Engineer: What surface of the target does this minibinder cover?

Analyst: It covers the inward-facing strands of gastrotropin's cavity, along with the helices and loops at its mouth. All structures and binding effects here are computed, not measured.

Engineer: The target sequence is: MAFTGKYETESEKNYDEFMKRLGLSSDRIEKGRNFKVISEIQQDGQNFTWSQHYPGGHSISNNFTIGKETEMETVGNKKFKVTVKMEGGKVVVDSANYHHTVEIVDGKLVEVSTFGGVIYERVSKKVA

The starting binder is: MTFWERFQRLFDEFEDELVRENGENEENELAIAILLAFVPDNLYAIFYQEALEEEEEEEEEEQ

The predicted pose of the binder on its target:
């Protein structure tokens, strides 16, 4: 259960350029800078429960099974279907214009997102 | 309008704009939905703050 744990955002790389690629204004980019969230992951074999806990008492939770088409939900409560893969110990989500990987490196959760050729990295330390 | 309805409206407007800017087709719409499900932290902070600002403005106008 390599991914099971609670993780808190520790560092980010290329945040400004990634958010600009998403069309966010400078004011919005500053509002989101250095925001910390607790990610809680429960892994049971190929089944994942991936929850994010925000200040103000709100949480978002998604469940998926590796290799199986699953309905997931955005933070805005829009639903879509996706198949999450596992490749070389990494959780992988791949589409035409967006690529996302998650792995454990030295006990830390490392997420890498690519959108429109712009690469963003988020590293989270395990806090439980 | 509740706080979460404001938040969801602001987030939906951002998603719609992102789709428009990158091409309205199923592949891009799906790619953007996946992105927003996996990279929500900073976006949450942005739209949470803006929803609070709108709510405060509305309360002031009602007084």
């Amino acid at each position: 259960m390599a991914f099971t744990g609670k993780y808190e955002t520790e560092s980010e790389k290329n945040y400004d350029e990634f958010m600009k690629r998403l069309g966010l204004s400078s004011d919005r980019i500053e509002k989101g800078r250095n925001f910390k969230v607790i990610s809680e992951i429960q892994q049971d074999g190929q089944n994942f429960t991936w929850s994010q806990h925000y200040p103000g008492g709100h949480s978002i939770s998604n469940n998926f099974t590796i290799g199986k088409e699953t309905e997931m939900e955005t933070v805005g409560n829009k639903k879509f279907k996706v198949t999450v893969k596992m490749e070389g110990g990494k959780v992988v989500v791949d589409s035409a214009n967006y690529h996302h990987t998650v792995e454990i490196v030295d006990g830390k959760l490392v997420e890498v997102s690519t959108f429109g050729g712009v690469i963003y990295e988020r590293v989270s330390k395990k806090v439980a | 309008m509740t706080f979460w309805e404001r938040f969801q409206r602001l987030f939906d407007e951002f998603e719609d704009e992102l789709v428009r800017e990158n091409g309205e087709n199923e592949e891009n719409e799906l790619a953007i939905a996946i992105l927003l499900a996996f990279v929500p932290d900073n976006l949450y902070a942005i739209f949470y703050q803006e929803a609070l600002e709108e709510e405060e403005e509305e309360e002031e106008e009602e007084q």

Would L30E+I34L+V39G count as affinity-maturing?

Analyst: Yes, it matures predicted affinity, giving a new parent sequence. In binder helix 2, Glu30 gives up leucine's contact with target Phe80, while Leu34 keeps isoleucine's hydrophobic partners. In the binder's loop, Gly39 trades valine's packing for a backbone hydrogen bond to target Tyr98. No swap can be credited alone.

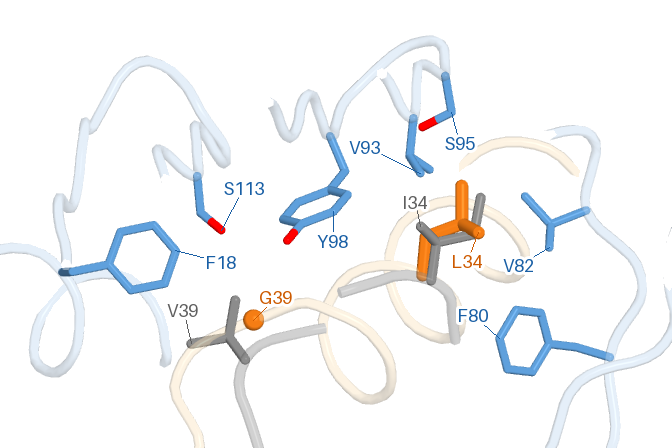
I34L+V39G near target Phe80 and Tyr98, with old side chains gray, new ones orange and target residues blue. The close-ups each come from a single predicted structure, whose polar contacts are dashed; the text follows the consensus of the predictions, so the two can differ.

Engineer: Say what N42Q does to the interaction.

Analyst: It loosens the modelled interaction. In binder helix 3, glutamine keeps the hydrogen bonds to target Glu12 and Tyr120, but loses Met19 and the bond to Gly32's backbone. The shorter amide probably fits better.

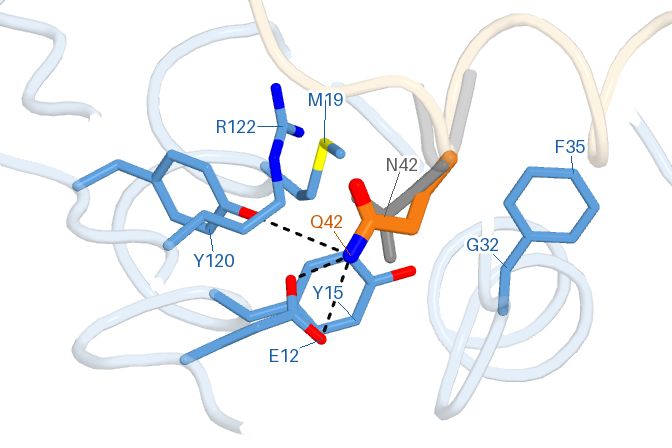
N42Q among target Glu12, Met19, Gly32 and Tyr120.

Engineer: Describe the predicted binding consequence of E21L.

Analyst: Decline. This helix 1 glutamate has no lasting contact, and leucine only grazes target Leu22. Salt bridges to target Lys78 rearrange, but the cause is unclear.

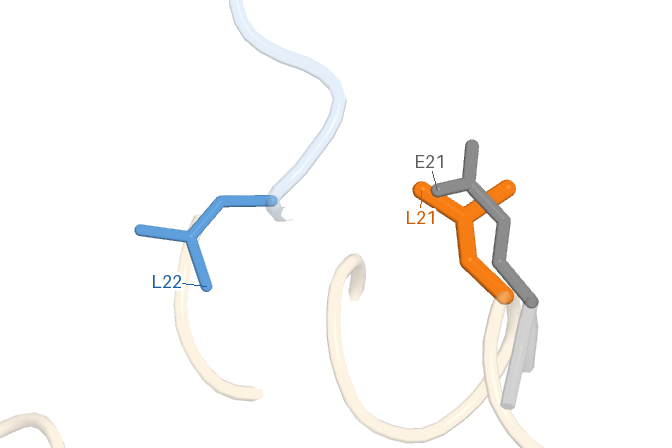
E21L beside target Leu22.

Engineer: Is A33D something I'd regret ordering?

Analyst: No, it improves predicted binding and joins the parent sequence. Alanine in helix 2 hardly reaches the target, whereas aspartate lies against target Phe80 and forms a salt bridge with Lys78. Binder Leu36 also gains a backbone hydrogen bond with target Val75. The charge pairing plausibly anchors this helix.

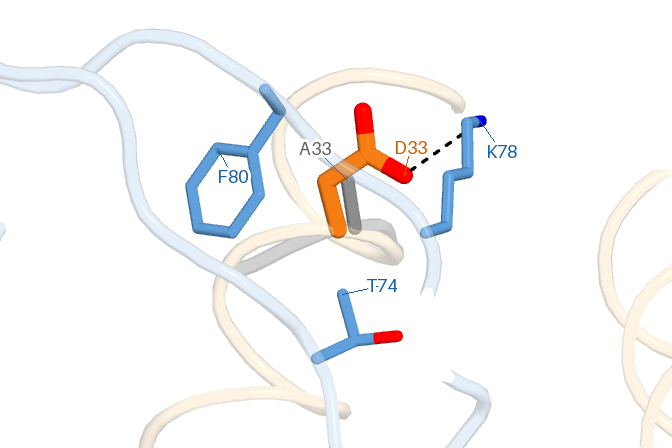
A33D with target Thr74, Lys78 and Phe80.

Engineer: Would E21L mature affinity on this parent sequence?

Analyst: No, predicted affinity stays flat. Neither side chain holds a target contact, so leucine helps in neither background.

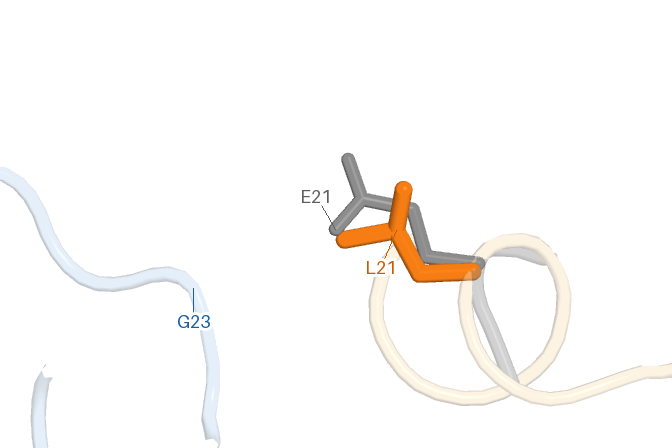
E21L near target Gly23.

Engineer: What does Q8M+E53L do to the interaction?

Analyst: It is predicted to loosen it. Binder Met8, in helix 1, touches target Gly76 and Asn77 without glutamine's hydrogen bonds. Binder Leu53, in helix 3, forfeits a salt bridge to target Lys31. Either polar loss could matter.

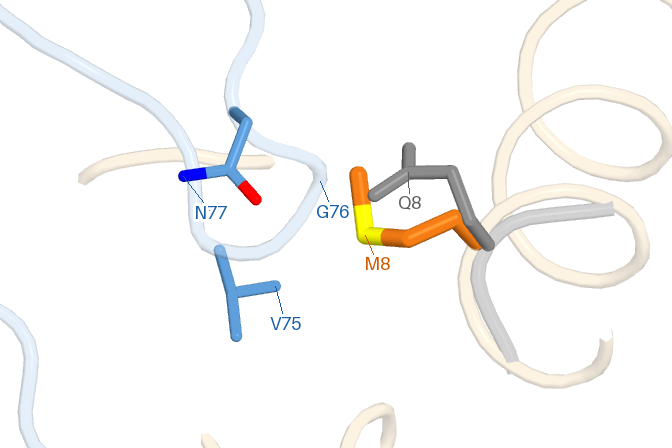
Q8M beside target Gly76 and Asn77.

Engineer: Give me a verdict on the prediction on L18W+Q49D.

Analyst: Decline. Binder Trp18, in helix 1, keeps target Leu22 and adds Phe115. Binder Asp49, in helix 3, turns packing against target Lys31 into a salt bridge. However, binder Gln8 loses its hydrogen bonds, which may outweigh those gains.

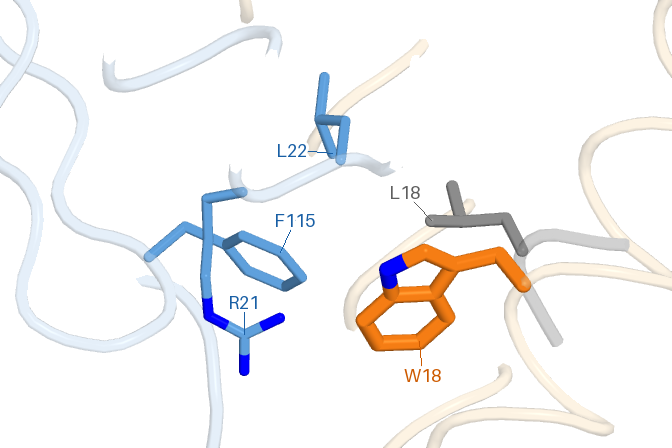
L18W near target Leu22 and Phe115.

Engineer: Would I regret ordering L34Y+L43F?

Analyst: Not really; expected binding is unchanged, so the parent sequence stays. Both rings keep the leucines' partners, with binder Tyr34 adding target Asp94 and Ser95, and binder Phe43 adding target Leu24. The extra contact brings no evident benefit.

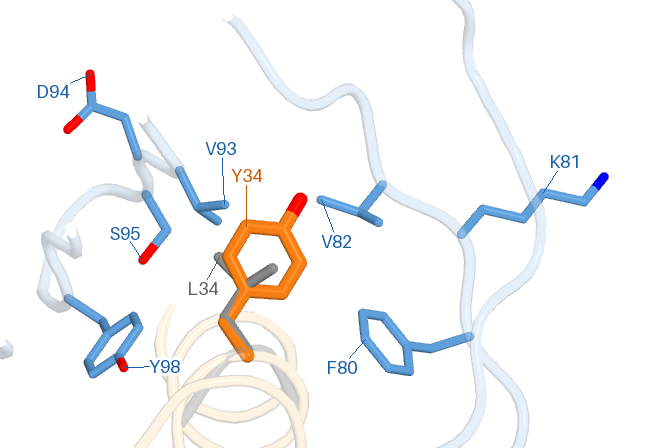
L34Y among target Phe80, Asp94, Ser95 and Tyr98.

Engineer: Is D41M+A45F an affinity-maturing step?

Analyst: No, computed affinity stays flat. In helix 3, binder Met41 replaces aspartate's hydrogen bonds and its salt bridge to target Arg122 with nonpolar packing. Binder Phe45 keeps target Phe35 and adds Pro55. Gains and losses may cancel.

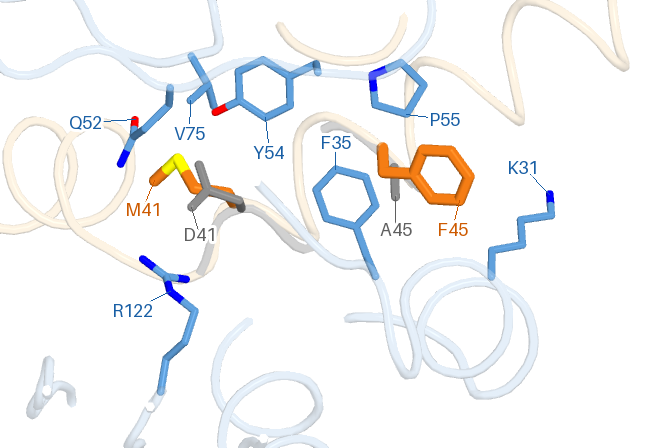
D41M+A45F near target Phe35, Pro55 and Arg122.

Engineer: Say what F38W+D41P does to the interaction.

Analyst: It tightens the predicted interaction, and both swaps carry forward. Binder Trp38, ending helix 2, gives up target Tyr98 but reaches Trp50 and Phe64, with a backbone hydrogen bond to His100. Binder Pro41 loses aspartate's polar bonds yet rests against target Phe35, Val37, Tyr54 and Arg122. Proline's rigidity may suit the start of helix 3, though this step cannot separate the swaps.

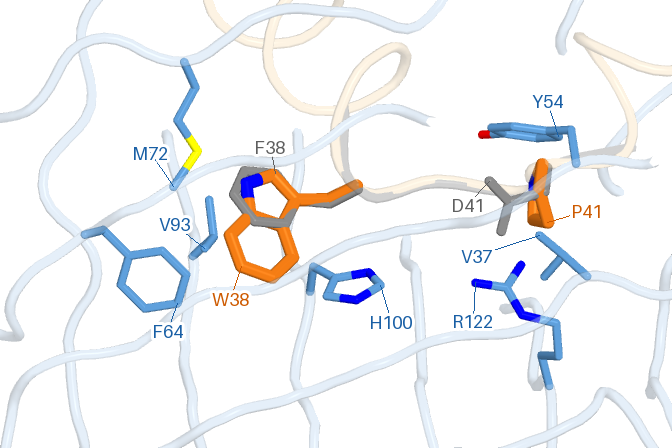
F38W+D41P among target Val37, Phe64, His100 and Arg122.

Engineer: What is predicted for A37V+Q49F?

Analyst: Decline. Binder Val37, in helix 2, meets target Thr74 and Phe80 just as alanine does, while binder Phe49 largely loses target Lys31. Crowding at the first site or lost contact at the second could be responsible.

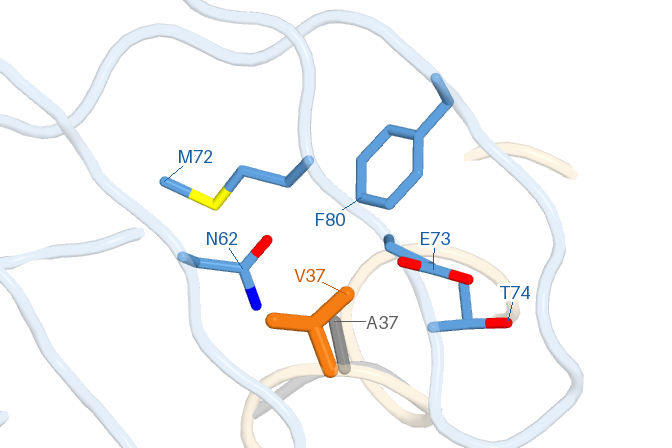
A37V beside target Thr74 and Phe80.

Engineer: Is F47A an order I'd regret?

Analyst: Probably; predicted binding gets worse. The helix 3 ring lies against target Arg28, and alanine cannot reach it. Aromatic rings pair well with arginine's flat, charged end, which may explain the cost.

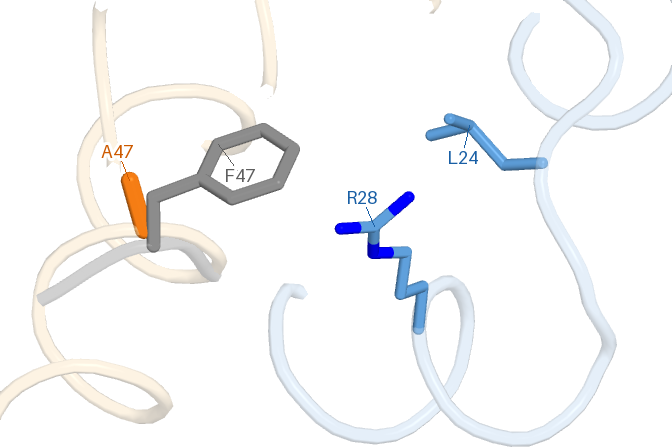
F47A near target Leu24 and Arg28.

Engineer: Would P41A be considered affinity-maturing?

Analyst: No, it erodes modelled affinity. Alanine keeps target Phe35 and Val37 but loses Tyr54 and Arg122, and binder Gly39 loses its hydrogen bond. Proline may both fill the site and shape the neighboring loop.

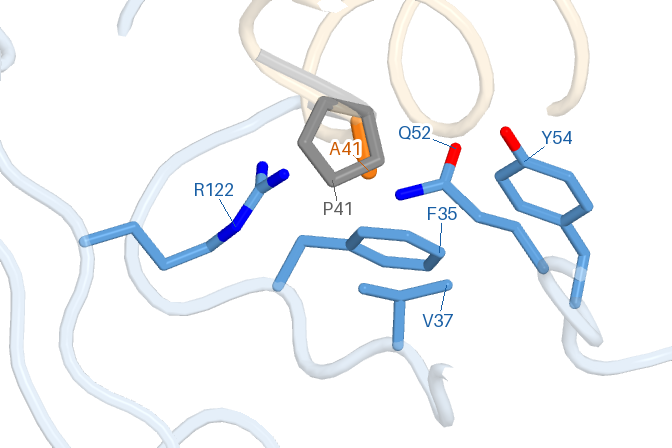
P41A among target Phe35, Val37, Tyr54 and Arg122.

Engineer: What does F14L+Q49F+E61A do to the interaction?

Analyst: It loosens the predicted interaction greatly. Binder Phe14, in helix 1, covers target Leu22 and Leu24, whereas leucine only brushes Leu24. Binder Phe49 again slips from target Lys31, and binder position 61 has no steady contact either way. Losing the Phe14 ring is a plausible cause, but it isn't isolated.

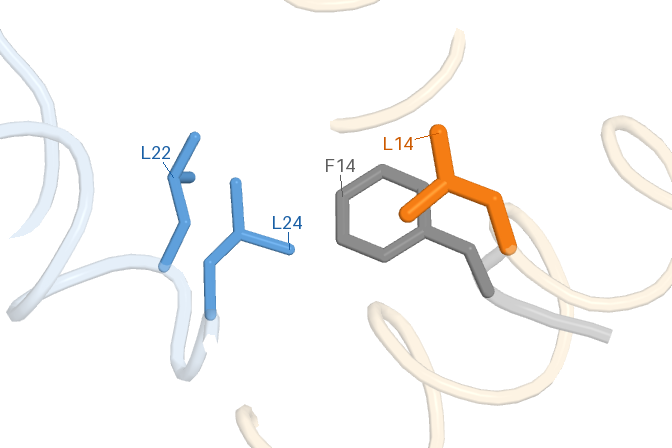
F14L beside target Leu22 and Leu24.

Engineer: Describe the computed effect of A45G on binding.

Analyst: None. Glycine gives up most of alanine's contact with target Phe35, while binder Asn42 picks up that ring, perhaps compensating. The parent sequence keeps alanine.

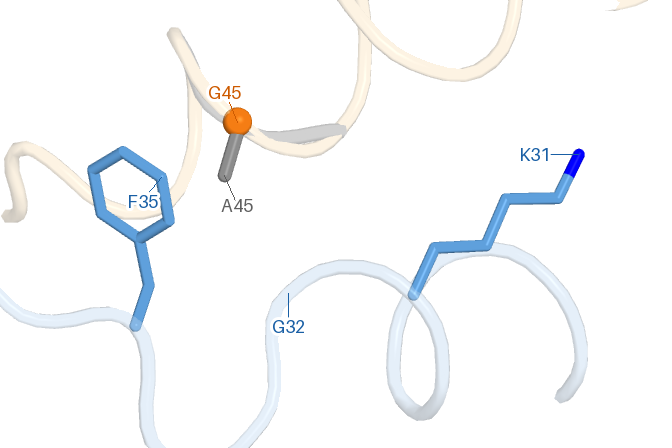
A45G near target Gly32 and Phe35.

Engineer: Would I regret Q8N+F11I, binding-wise?

Analyst: Not really; predicted binding is about the same, and neither swap is kept. In helix 1, binder Asn8 loses glutamine's hydrogen bonds, and binder Ile11 keeps target Gly76 but drops Val75. Those bonds thus seem dispensable here, which weakens them as an explanation for earlier declines.

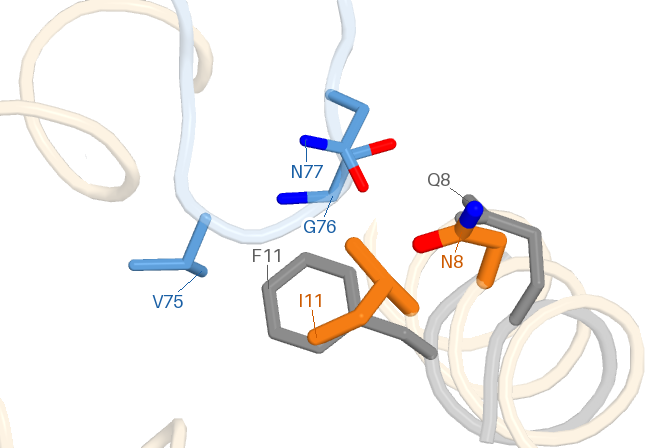
Q8N+F11I along target Val75, Gly76 and Asn77.

Engineer: Does W38F mature affinity?

Analyst: No, modelled affinity stays flat, and tryptophan remains. Phenylalanine regains target Tyr98 while losing Trp50, Phe64 and the hydrogen bond to His100. Since the reversal costs little, binder Pro41 probably supplies most of the gain from F38W+D41P.

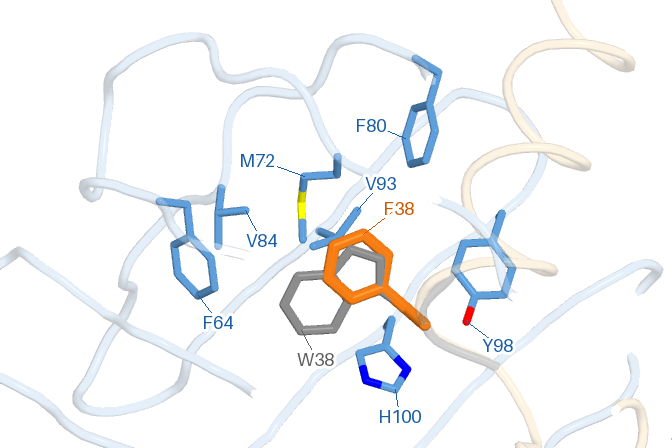
W38F among target Phe64, Met72, Tyr98 and His100.

Engineer: Which design comes out best overall?

Analyst: The one carrying L30E+A33D+I34L+F38W+V39G+D41P, which is predicted to bind far better than the start, with a confidently modelled interface. Its sequence is: MTFWERFQRLFDEFEDELVRENGENEENEEAIDLLLAWGPPNLYAIFYQEALEEEEEEEEEEQ

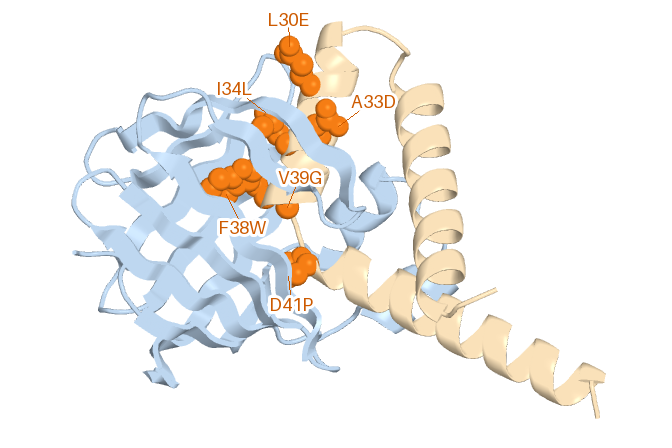
The final complex, with the target pale blue, the binder pale orange and side chains that differ from the start as orange spheres.

Engineer: What does this target want from a binder?

Analyst: The predictions favor a hydrophobic helix 2 against the cavity's strands, with leucine or tyrosine at binder position 34 and either phenylalanine or tryptophan at 38. Beside that patch, they favor binder Asp33 paired with target Lys78. At the turn into helix 3, they favor binder Pro41 and the short amide of Asn42, while Gly39 is supported only as part of a combined step. At the mouth, they favor binder Phe47 against target Arg28 and, less certainly, binder Phe14 over target Leu22 and Leu24.

They argue against lengthening binder Asn42 or trimming Pro41 or Phe47 to alanine. Hydrophobic swaps facing target Lys31 also fare poorly, though always alongside other changes. Larger side chains that merely add contacts bring no reliable gain in predicted binding.